Side-chain swaps in a nanobody against an Apiospora peptidase inhibitor

The surface covered by the nanobody was a set of neighbouring strands and the loops beside them, with a mixture of acidic, small polar and hydrophobic residues. It belonged to the target, a protein of peptidase inhibitor family I36 from Apiospora. All structures and binding outcomes described here were computed, and none was measured.

Target sequence: MRASTVFATLAATAAATPVAIRAADYQWDVTEWDAGCNNDDCSYEFQITGAATGDYPARPAFSAACQGASHDGNIATQYAPCTIKGDGVKGTLVSRLNKPAELLGSRTVVPIQVSFQFADLTQDNTYWNYTGAANTTFNRGGFEPLSFTIKPTESFGIA

Starting nanobody: AVQLQASGGGFVQPGGSLRLSCAASGFTLEILRMGWFRQAPGKEREFVSYISINIGRTYYEDSVKGRFTISRDNSKNTVYLQMNSLRAEDTATYYCAAYALDVETHTSTDYWGQGTQVTVSS

The predicted pose of the binder on its target:
């Protein structure tokens, strides 16, 4: 959903990071994916980064660690806050496991959903939200890291 | 840099038990996982077990499930491998490993300790 066009009135290019990507290339990189269940306790953790964009609304770069858990046998979790690294980003990142999809053969497919909300530095009391999801599988042994990308497909403005 | 000190190996008869310890020190990185690998003579190093340091979830190679238990201390810089019901096939050099992240560069790498010998023989 895109509700953001009503906020494209300011010409301020302030707050763009030195290394910016185009909006069409905007995606988040997940690394160190680790998720699984022991009986009724399901949990996940991962690292995530997003590069800055220069296109309005300018999206700040971020780096964060995310984790969450469920203790009732339900793979789906509530949104949990991620820890954004550093102090330059006015924003909130949250993540959750969604309900499993039954598609894709013999493996349980569990979507991870991530939502990033940040201040519009060109307008007071204005925020943007970008939300994306990716299908994941639970780790089962091994010491190798798992990585994938999330392309945020939903966005809206808050004023 | 991370330094890993493993201890607790030894000689034991089949059916016996041993407990390995691995202490991590000398580091400025975020340790994400710690675990154990083993290598028997003439074989490739194989995964045994690891623990996710922050959330405490454990993983085991199939051949050791139910017999080995990995755990961590409260400081999260020491892990243990309790090995019960040992078999001759468990004879190997056991290596502690840590997987750590440099949070500034978002790069990560494995760190390896010195091995400790476990010999299971009648």
């Amino acid at each position: 959903m895109r509700a953001s066009t009503v906020f494209a009135t300011l010409a301020a290019t302030a707050a763009a990071t030195p290394v910016a990507i185009r909006a069409a290339d905007y995606q988040w990189d997940v690394t160190e994916w680790d998720a699984g269940c022991n009986n009724d306790d399901c949990s996940y953790e991962f690292q995530i980064t997003g590069a800055a964009t220069g296109d309005y609304p300018a999206r700040p770069a971020f780096s964060a660690a995310c984790q969450g858990a469920s203790h009732d046998g339900n793979i789906a979790t509530q949104y949990a806050p991620c820890t954004i690294k550093g102090d330059g980003v006015k924003g909130t990142l949250v993540s959750r496991l969604n309900k499993p999809a039954e598609l894709l053969g013999s493996r349980t497919v569990v979507p991870i959903q991530v939502s990033f909300q940040f201040a519009d530095l060109t307008q007071d009391n204005t925020y943007w939200n970008y939300t994306g999801a990716a299908n994941t599988t639970f780790n089962r042994g091994g010491f190798e890291p798992l990585s994938f990308t999330i392309k945020p497909t939903e966005s809206f403005g808050i004023a | 840099a991370v330094q890993l000190q493993a201890s607790g190996g030894g000689f034991v008869q089949p059916g016996g038990s041993l407990r390995l310890s691995c202490a991590a020190s000398g580091f400025t990185l975020e340790i994400l996982r710690m675990g154990w690998f083993r290598q028997a003579p003439g074989k490739e190093r194989e995964f045994v077990s690891y623990i996710s340091i922050n959330i405490g979830r454990t993983y085991y190679e199939d051949s050791v499930k139910g017999r080995f238990t990995i755990s961590r201390d409260n400081s999260k810089n020491t892990v243990y491998l309790q090995m019960n019901s040992l078999r001759a096939e468990d004879t190997a050099t056991y290596y502690c490993a840590a997987y750590a992240l440099d949070v500034e560069t978002h790069t990560s790498t494995d760190y390896w300790g010195q091995g400790t010998q476990v010999t299971v023989s009648s």

Residues were numbered sequentially along each chain, without an antibody numbering scheme. Each round applied one or more swaps to the current lead, initially the starting nanobody, and compared the variant with it. Swaps were carried forward only when predicted binding improved.

Round 1 made the swap H106N in CDR3, where the histidine had formed a hydrogen bond with target S63. Predicted affinity was lower. The variant could not be placed reliably on the target, so its contacts were unknown, but asparagine may have been too short to reach the surface as histidine did.

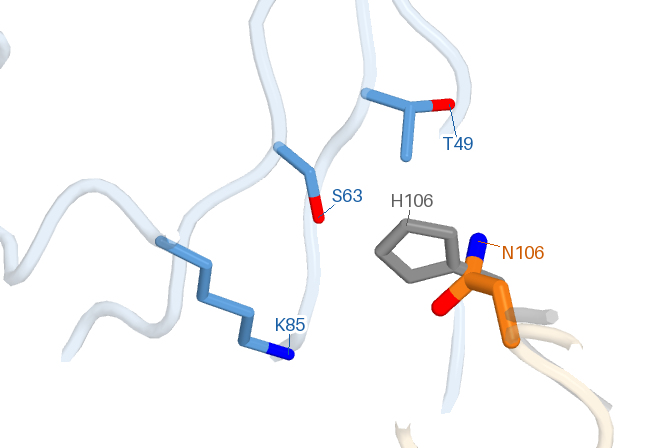
H106N laid onto the earlier design's pose, with the old side chain in gray, the new one in orange and target T49, S63 and K85 in blue. Dashes in these pictures mark polar contacts in a single prediction; the text goes by what most predictions agree on, which may be fewer bonds.

Round 2 combined Y59L+H106S. In CDR2, Y59 had hydrogen-bonded to target D34 and rested against D34, R140 and G141, while binder H106 had bonded to target S63. The pair was predicted to weaken binding. No dependable structure emerged, and the cost could have come from losing the tyrosine, the histidine or both.

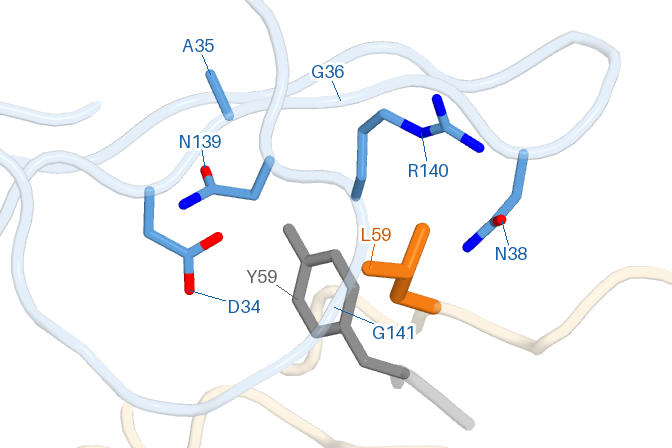
Y59L, shown with target D34, R140, G141 and nearby residues.

In round 3, R57S replaced a CDR2 arginine that lay across target D34, A35 and G36, with a salt bridge to D34 and hydrogen bonds to S43 and the D34 backbone. The variant was predicted to bind far more weakly. Its position was uncertain, although serine was probably too small to cover this stretch of strand, where alanine and glycine leave room for a large side chain.

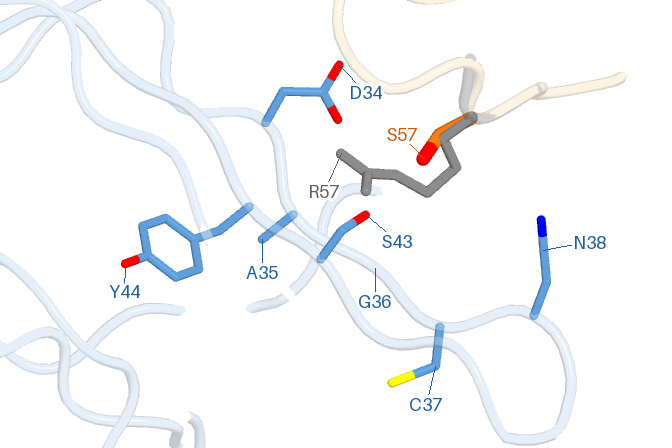
R57S laid onto the earlier design's pose, beside target D34, A35, G36 and S43.

Round 4 tested T58K+Y99G. T58 in CDR2 had only grazed target N38, whereas Y99 in CDR3 had hydrogen-bonded to target E32 and lain against E32, F143 and P145. This was a much poorer predicted binder, and its geometry was unresolved. Glycine plausibly left a gap and loosened CDR3, but its effect could not be separated from that of the lysine.

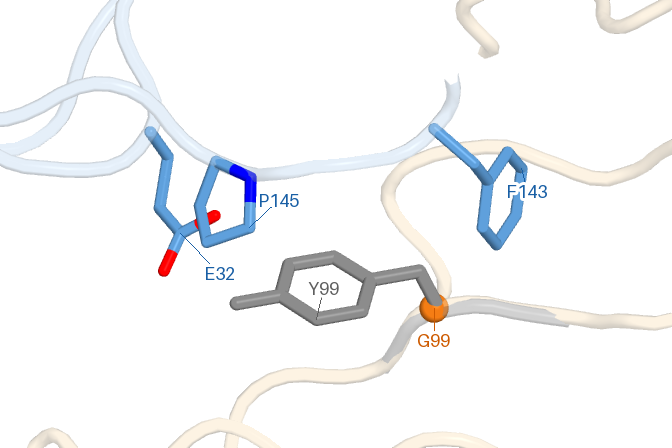
Y99G superimposed on the earlier design's pose, with target E32, F143 and P145.

Round 5 introduced N54Q+H106N, changing a CDR2 asparagine in faint contact with target E45 and Q67 along with the histidine that bonded to target S63. The variant was predicted to bind worse, and its contacts could not be assigned. Since H106N alone had been unfavorable, the result said little about glutamine at position 54.

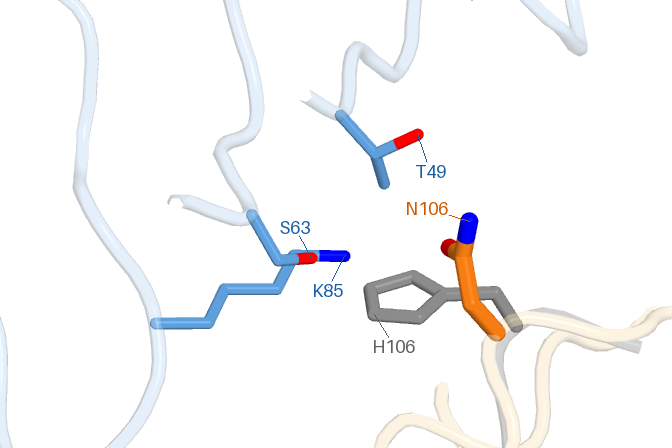
The H106N site, with target T49, S63 and K85.

The swap in round 6 was R33L, at a CDR1 arginine that formed salt bridges with target E32 and D34 and leaned on F143. Predicted affinity was far lower. No trustworthy complex was obtained, but leucine presumably suited this acidic patch poorly, having neither a positive charge nor a side-chain hydrogen-bond donor.

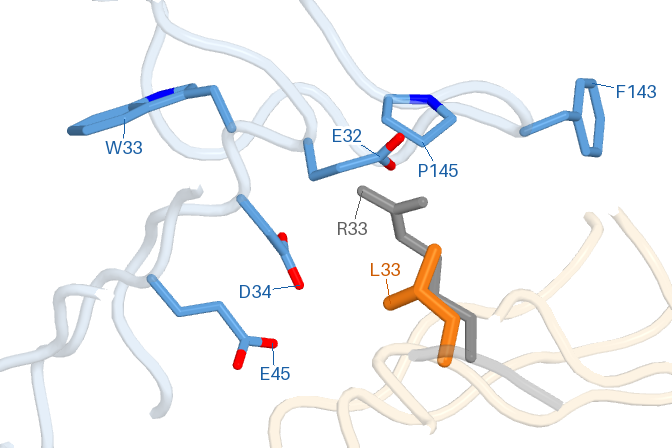
R33L among target E32, D34, F143 and their neighbours.

Round 7 made L101Y+D110N in CDR3. L101 had rested on target Q47, and D110 had made marginal contact with target F143. The variant was predicted to bind far more tightly and became the current lead, carrying both swaps forward. Y101 covered target E32 as well as Q47, and N110 hydrogen-bonded to target E144. Binder R33 gave up its salt bridge to target E32, settled against D34 and gained hydrogen bonds to the backbone of G142 and F143. Binder R57 lost its packing and backbone hydrogen bond with target D34 but kept the salt bridge. A broader ring at 101 and the removal of a negative charge near target E144 could each have helped, though neither swap was tested alone.

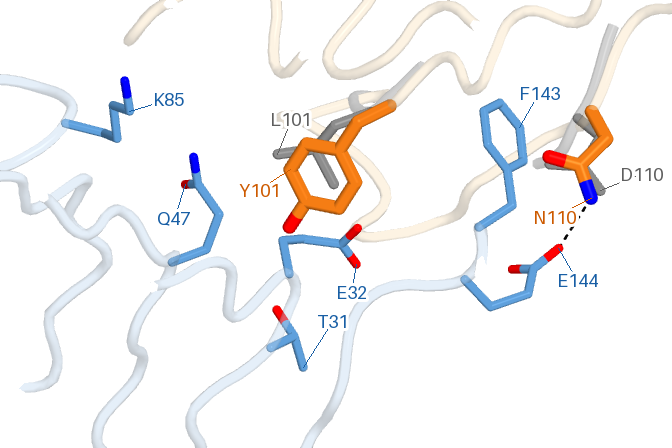
L101Y+D110N, with target E32, Q47, F143 and E144.

In round 8, Y101W exchanged the new tyrosine, lying against target E32 and Q47, for a larger aromatic residue. The swap was predicted to weaken binding. Tryptophan touched the same residues, so the contacts did not explain the difference.

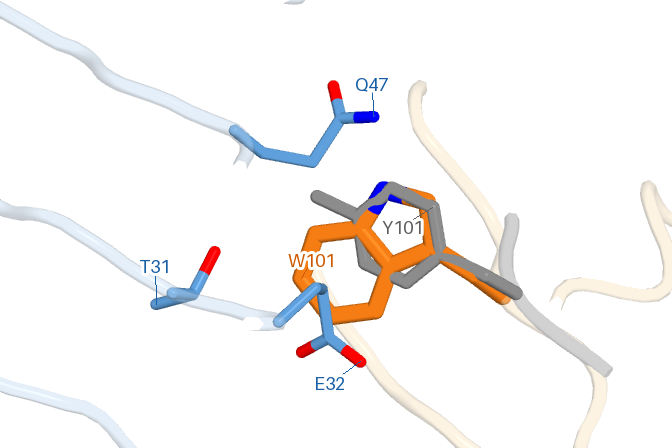
Y101W next to target T31, E32 and Q47.

Round 9 brought R33H+R57G. Both arginines had formed salt bridges with target D34; R33 had also engaged target G142, F143 and P145, and R57 had covered target A35 and G36. Predicted affinity was much lower, and the binding mode was left undetermined. The loss of reach at both positions, and of charge beside D34, offered a likely explanation without showing which swap mattered more.

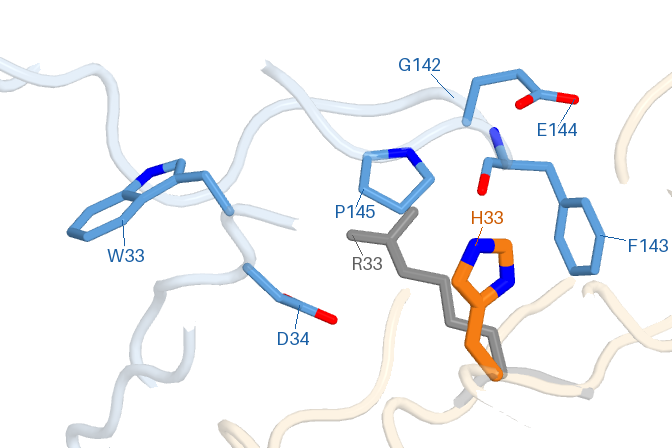
R33H laid onto the earlier design's pose, near target D34, G142, F143 and P145.

Round 10 tested R57F, again replacing the arginine that paired with target D34 and covered A35 and G36. Predicted affinity was essentially unchanged, and the current lead kept its arginine. Phenylalanine lay over target A35, G36 and C37 with no salt bridge. Set beside R57S, this suggested that covering the strand mattered more than charge, although the two swaps were made in different leads.

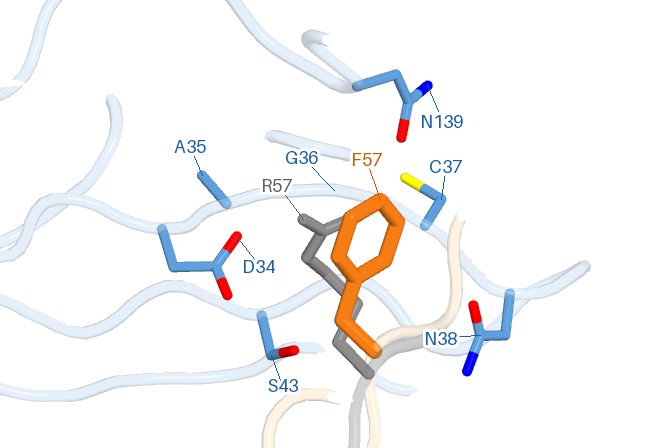
R57F, with target D34, A35, G36 and C37.

Round 11 paired L32Y+Y50N. L32 in CDR1 had touched target E32, and Y50 in CDR2 had sat against target G142 and F143. The variant was predicted to bind far worse, and no reliable arrangement was found for it. Asparagine may have left the target loop poorly covered, tyrosine may have been too bulky at 32, or both.

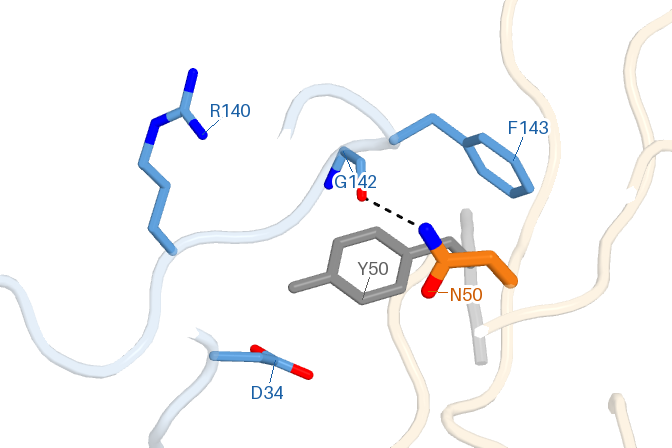
Y50N beside target D34, R140, G142 and F143.

In round 12, N54R altered a residue that only brushed target E45 in the current lead. The result was a poorer predicted binder. Arginine skimmed target E45, Q47 and Q67 without forming a salt bridge. Nearby, binder S52 switched its hydrogen bond from target D34 to E45, while binder Y50 and Y59 gained contacts with target D34 and the G141 backbone, respectively. These shifts gave no clear reason for the loss.

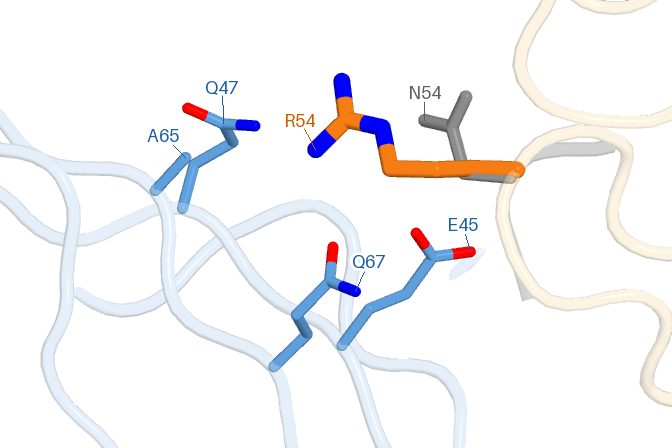
N54R, shown with target E45, Q47, A65 and Q67.

Round 13 made Y50M+I55N in CDR2. Y50 had contacted target G142 and F143, and I55 had nestled against target S43, Y44, E45 and Q67. Together the swaps were predicted to weaken binding greatly. The modelled complex was too uncertain to inspect, but removing an aromatic ring and making the isoleucine site polar probably cost packing at one or both places.

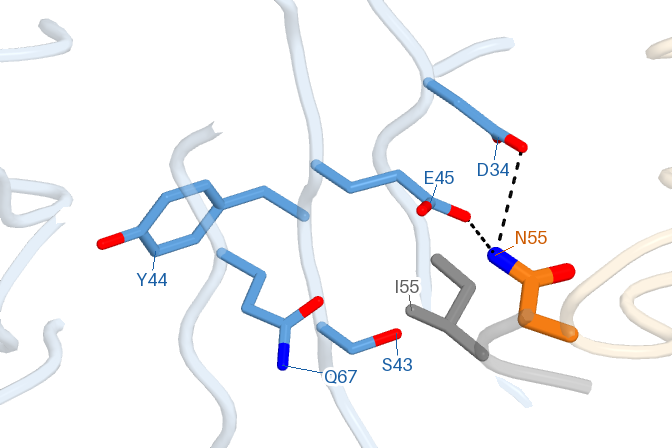
I55N near target S43, Y44, E45 and Q67.

Round 14 combined T58E+Y101Q. In the current lead, T58 hydrogen-bonded to target N38 through both backbone and side chain, and Y101 covered target E32 and Q47. Predicted affinity was far lower. E58 made no consistent contact and Q101 scarcely reached target E32, although binder S108 gained a hydrogen bond to that residue. Both swapped sites had lost interactions, so either could have been responsible.

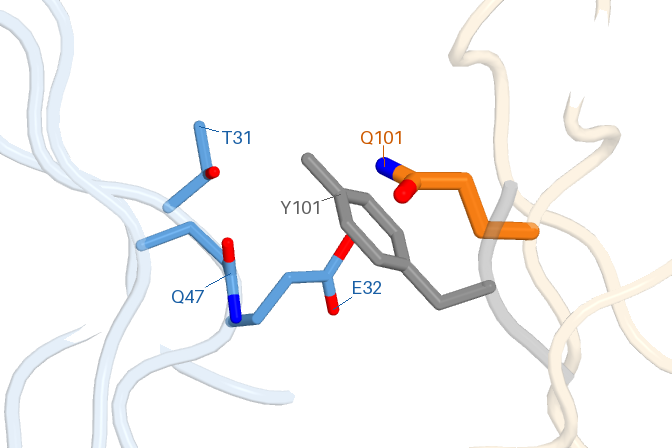
Y101Q, with target T31, E32 and Q47.

The swap in round 15, A98V, enlarged a CDR3 alanine at the very edge of contact with target F143. The variant was predicted to bind more weakly. Valine remained just as peripheral, leaving the result unexplained by contacts; its branched side chain may have disturbed the base of the loop.

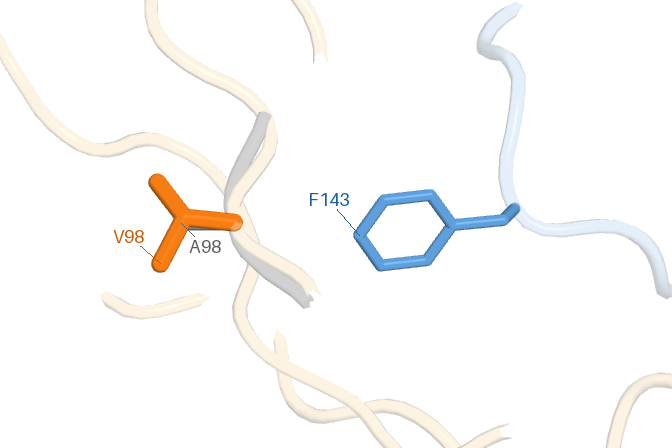
A98V and target F143.

Round 16 tested L32F at the CDR1 leucine that rested on target E32. This gave a far poorer predicted binder, even though phenylalanine reached target Q47 as well as E32. Binder R33 and Y50 lost their contacts with target G142, and binder S52 moved its hydrogen bond from target D34 to E45. Binder S108 and N110 gained contacts with target E32 and F143, respectively. The ring may have shifted the interface enough to loosen the hold on the target loop.

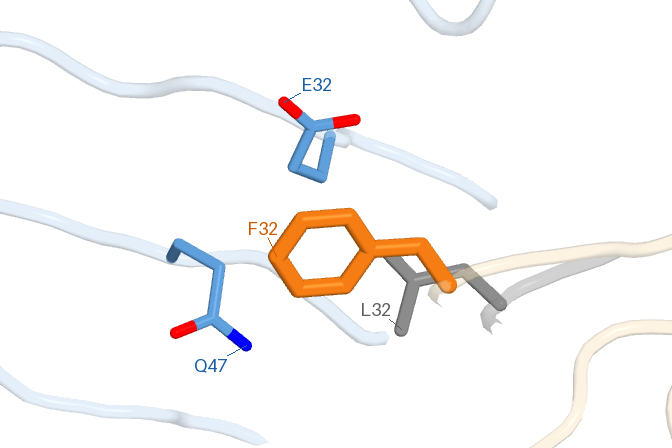
L32F beside target E32 and Q47.

In round 17, Y99R replaced the CDR3 tyrosine that hydrogen-bonded to target E32 and lay against E32, F143, E144 and P145. The swap was predicted to strengthen binding, and the variant became the current lead. Arginine kept the packing with E32, F143 and P145 and formed salt bridges with E32 and E144. Binder F47 gained contact with target G142 and F143, as did binder Y50 with target D34, while binder R33, S52 and T58 lost hydrogen bonds. Arginine probably suited the site because it was long enough to fill it and also complemented the glutamates.

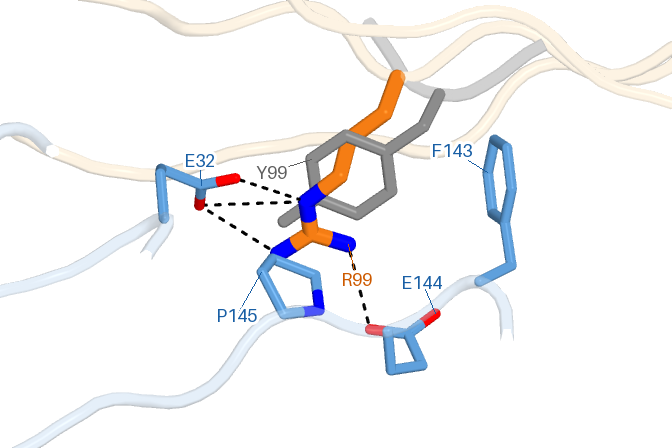
Y99R among target E32, F143, E144 and P145.

Round 18 made R99S, shortening the side chain that bridged target E32 and E144 and touched F143 and P145. Predicted affinity was lower, so R99 was retained. Serine contacted only F143. Binder R33 moved its salt bridge from target D34 to E32 and lost its hydrogen bond to the F143 backbone. A small neutral residue apparently could replace neither the packing nor the charge pairing.

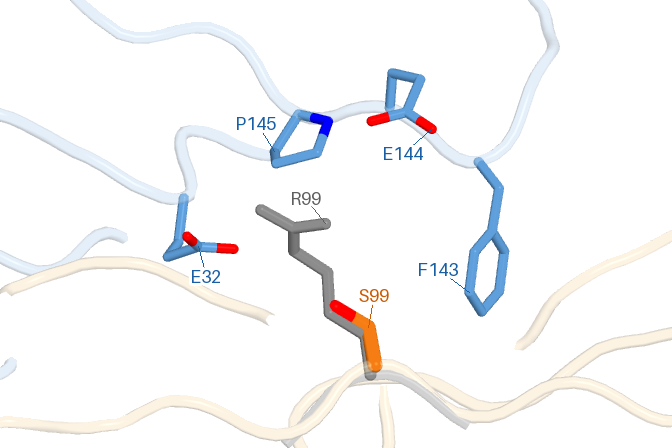
R99S, with target E32, F143, E144 and P145.

The best design of the series was the lead from round 17, carrying Y99R+L101Y+D110N. It was predicted to bind far better than the starting nanobody, and its interface was modelled with confidence.

Final nanobody: AVQLQASGGGFVQPGGSLRLSCAASGFTLEILRMGWFRQAPGKEREFVSYISINIGRTYYEDSVKGRFTISRDNSKNTVYLQMNSLRAEDTATYYCAARAYDVETHTSTNYWGQGTQVTVSS

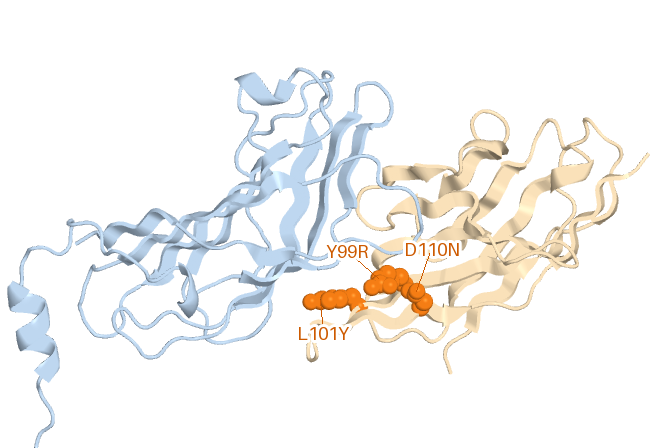
The whole final complex, with the target in pale blue, the binder in pale orange and the side chains changed by Y99R+L101Y+D110N as orange spheres.

Taken together, the predictions favored a binder that met the acidic target residues E32, D34 and E144 with positive or neutral polar groups while enclosing target F143. Arginines at binder positions 33 and 99 served both purposes, and binder F37, F47, Y50 and A97 also surrounded the phenylalanine. Tyrosine at 101 and neutral asparagine at 110 were favored as a pair. Position 57 called for a side chain large enough to cover target A35 and G36, with arginine and phenylalanine about equal, and histidine was preferred to asparagine at 106. The case for keeping binder Y50, I55, T58 and Y59 was less direct, since they were changed only in combination.

The predictions disfavored small residues at binder positions 57 and 99 and the loss of arginine at 33. They also disfavored extra bulk at 32, 54, 98 and 101, where leucine, asparagine, alanine and tyrosine, respectively, fared better than the larger residues tried. Added positive charge was favored where it formed salt bridges, as at 99, whereas merely placing it near a target glutamate, as at 54, was not enough.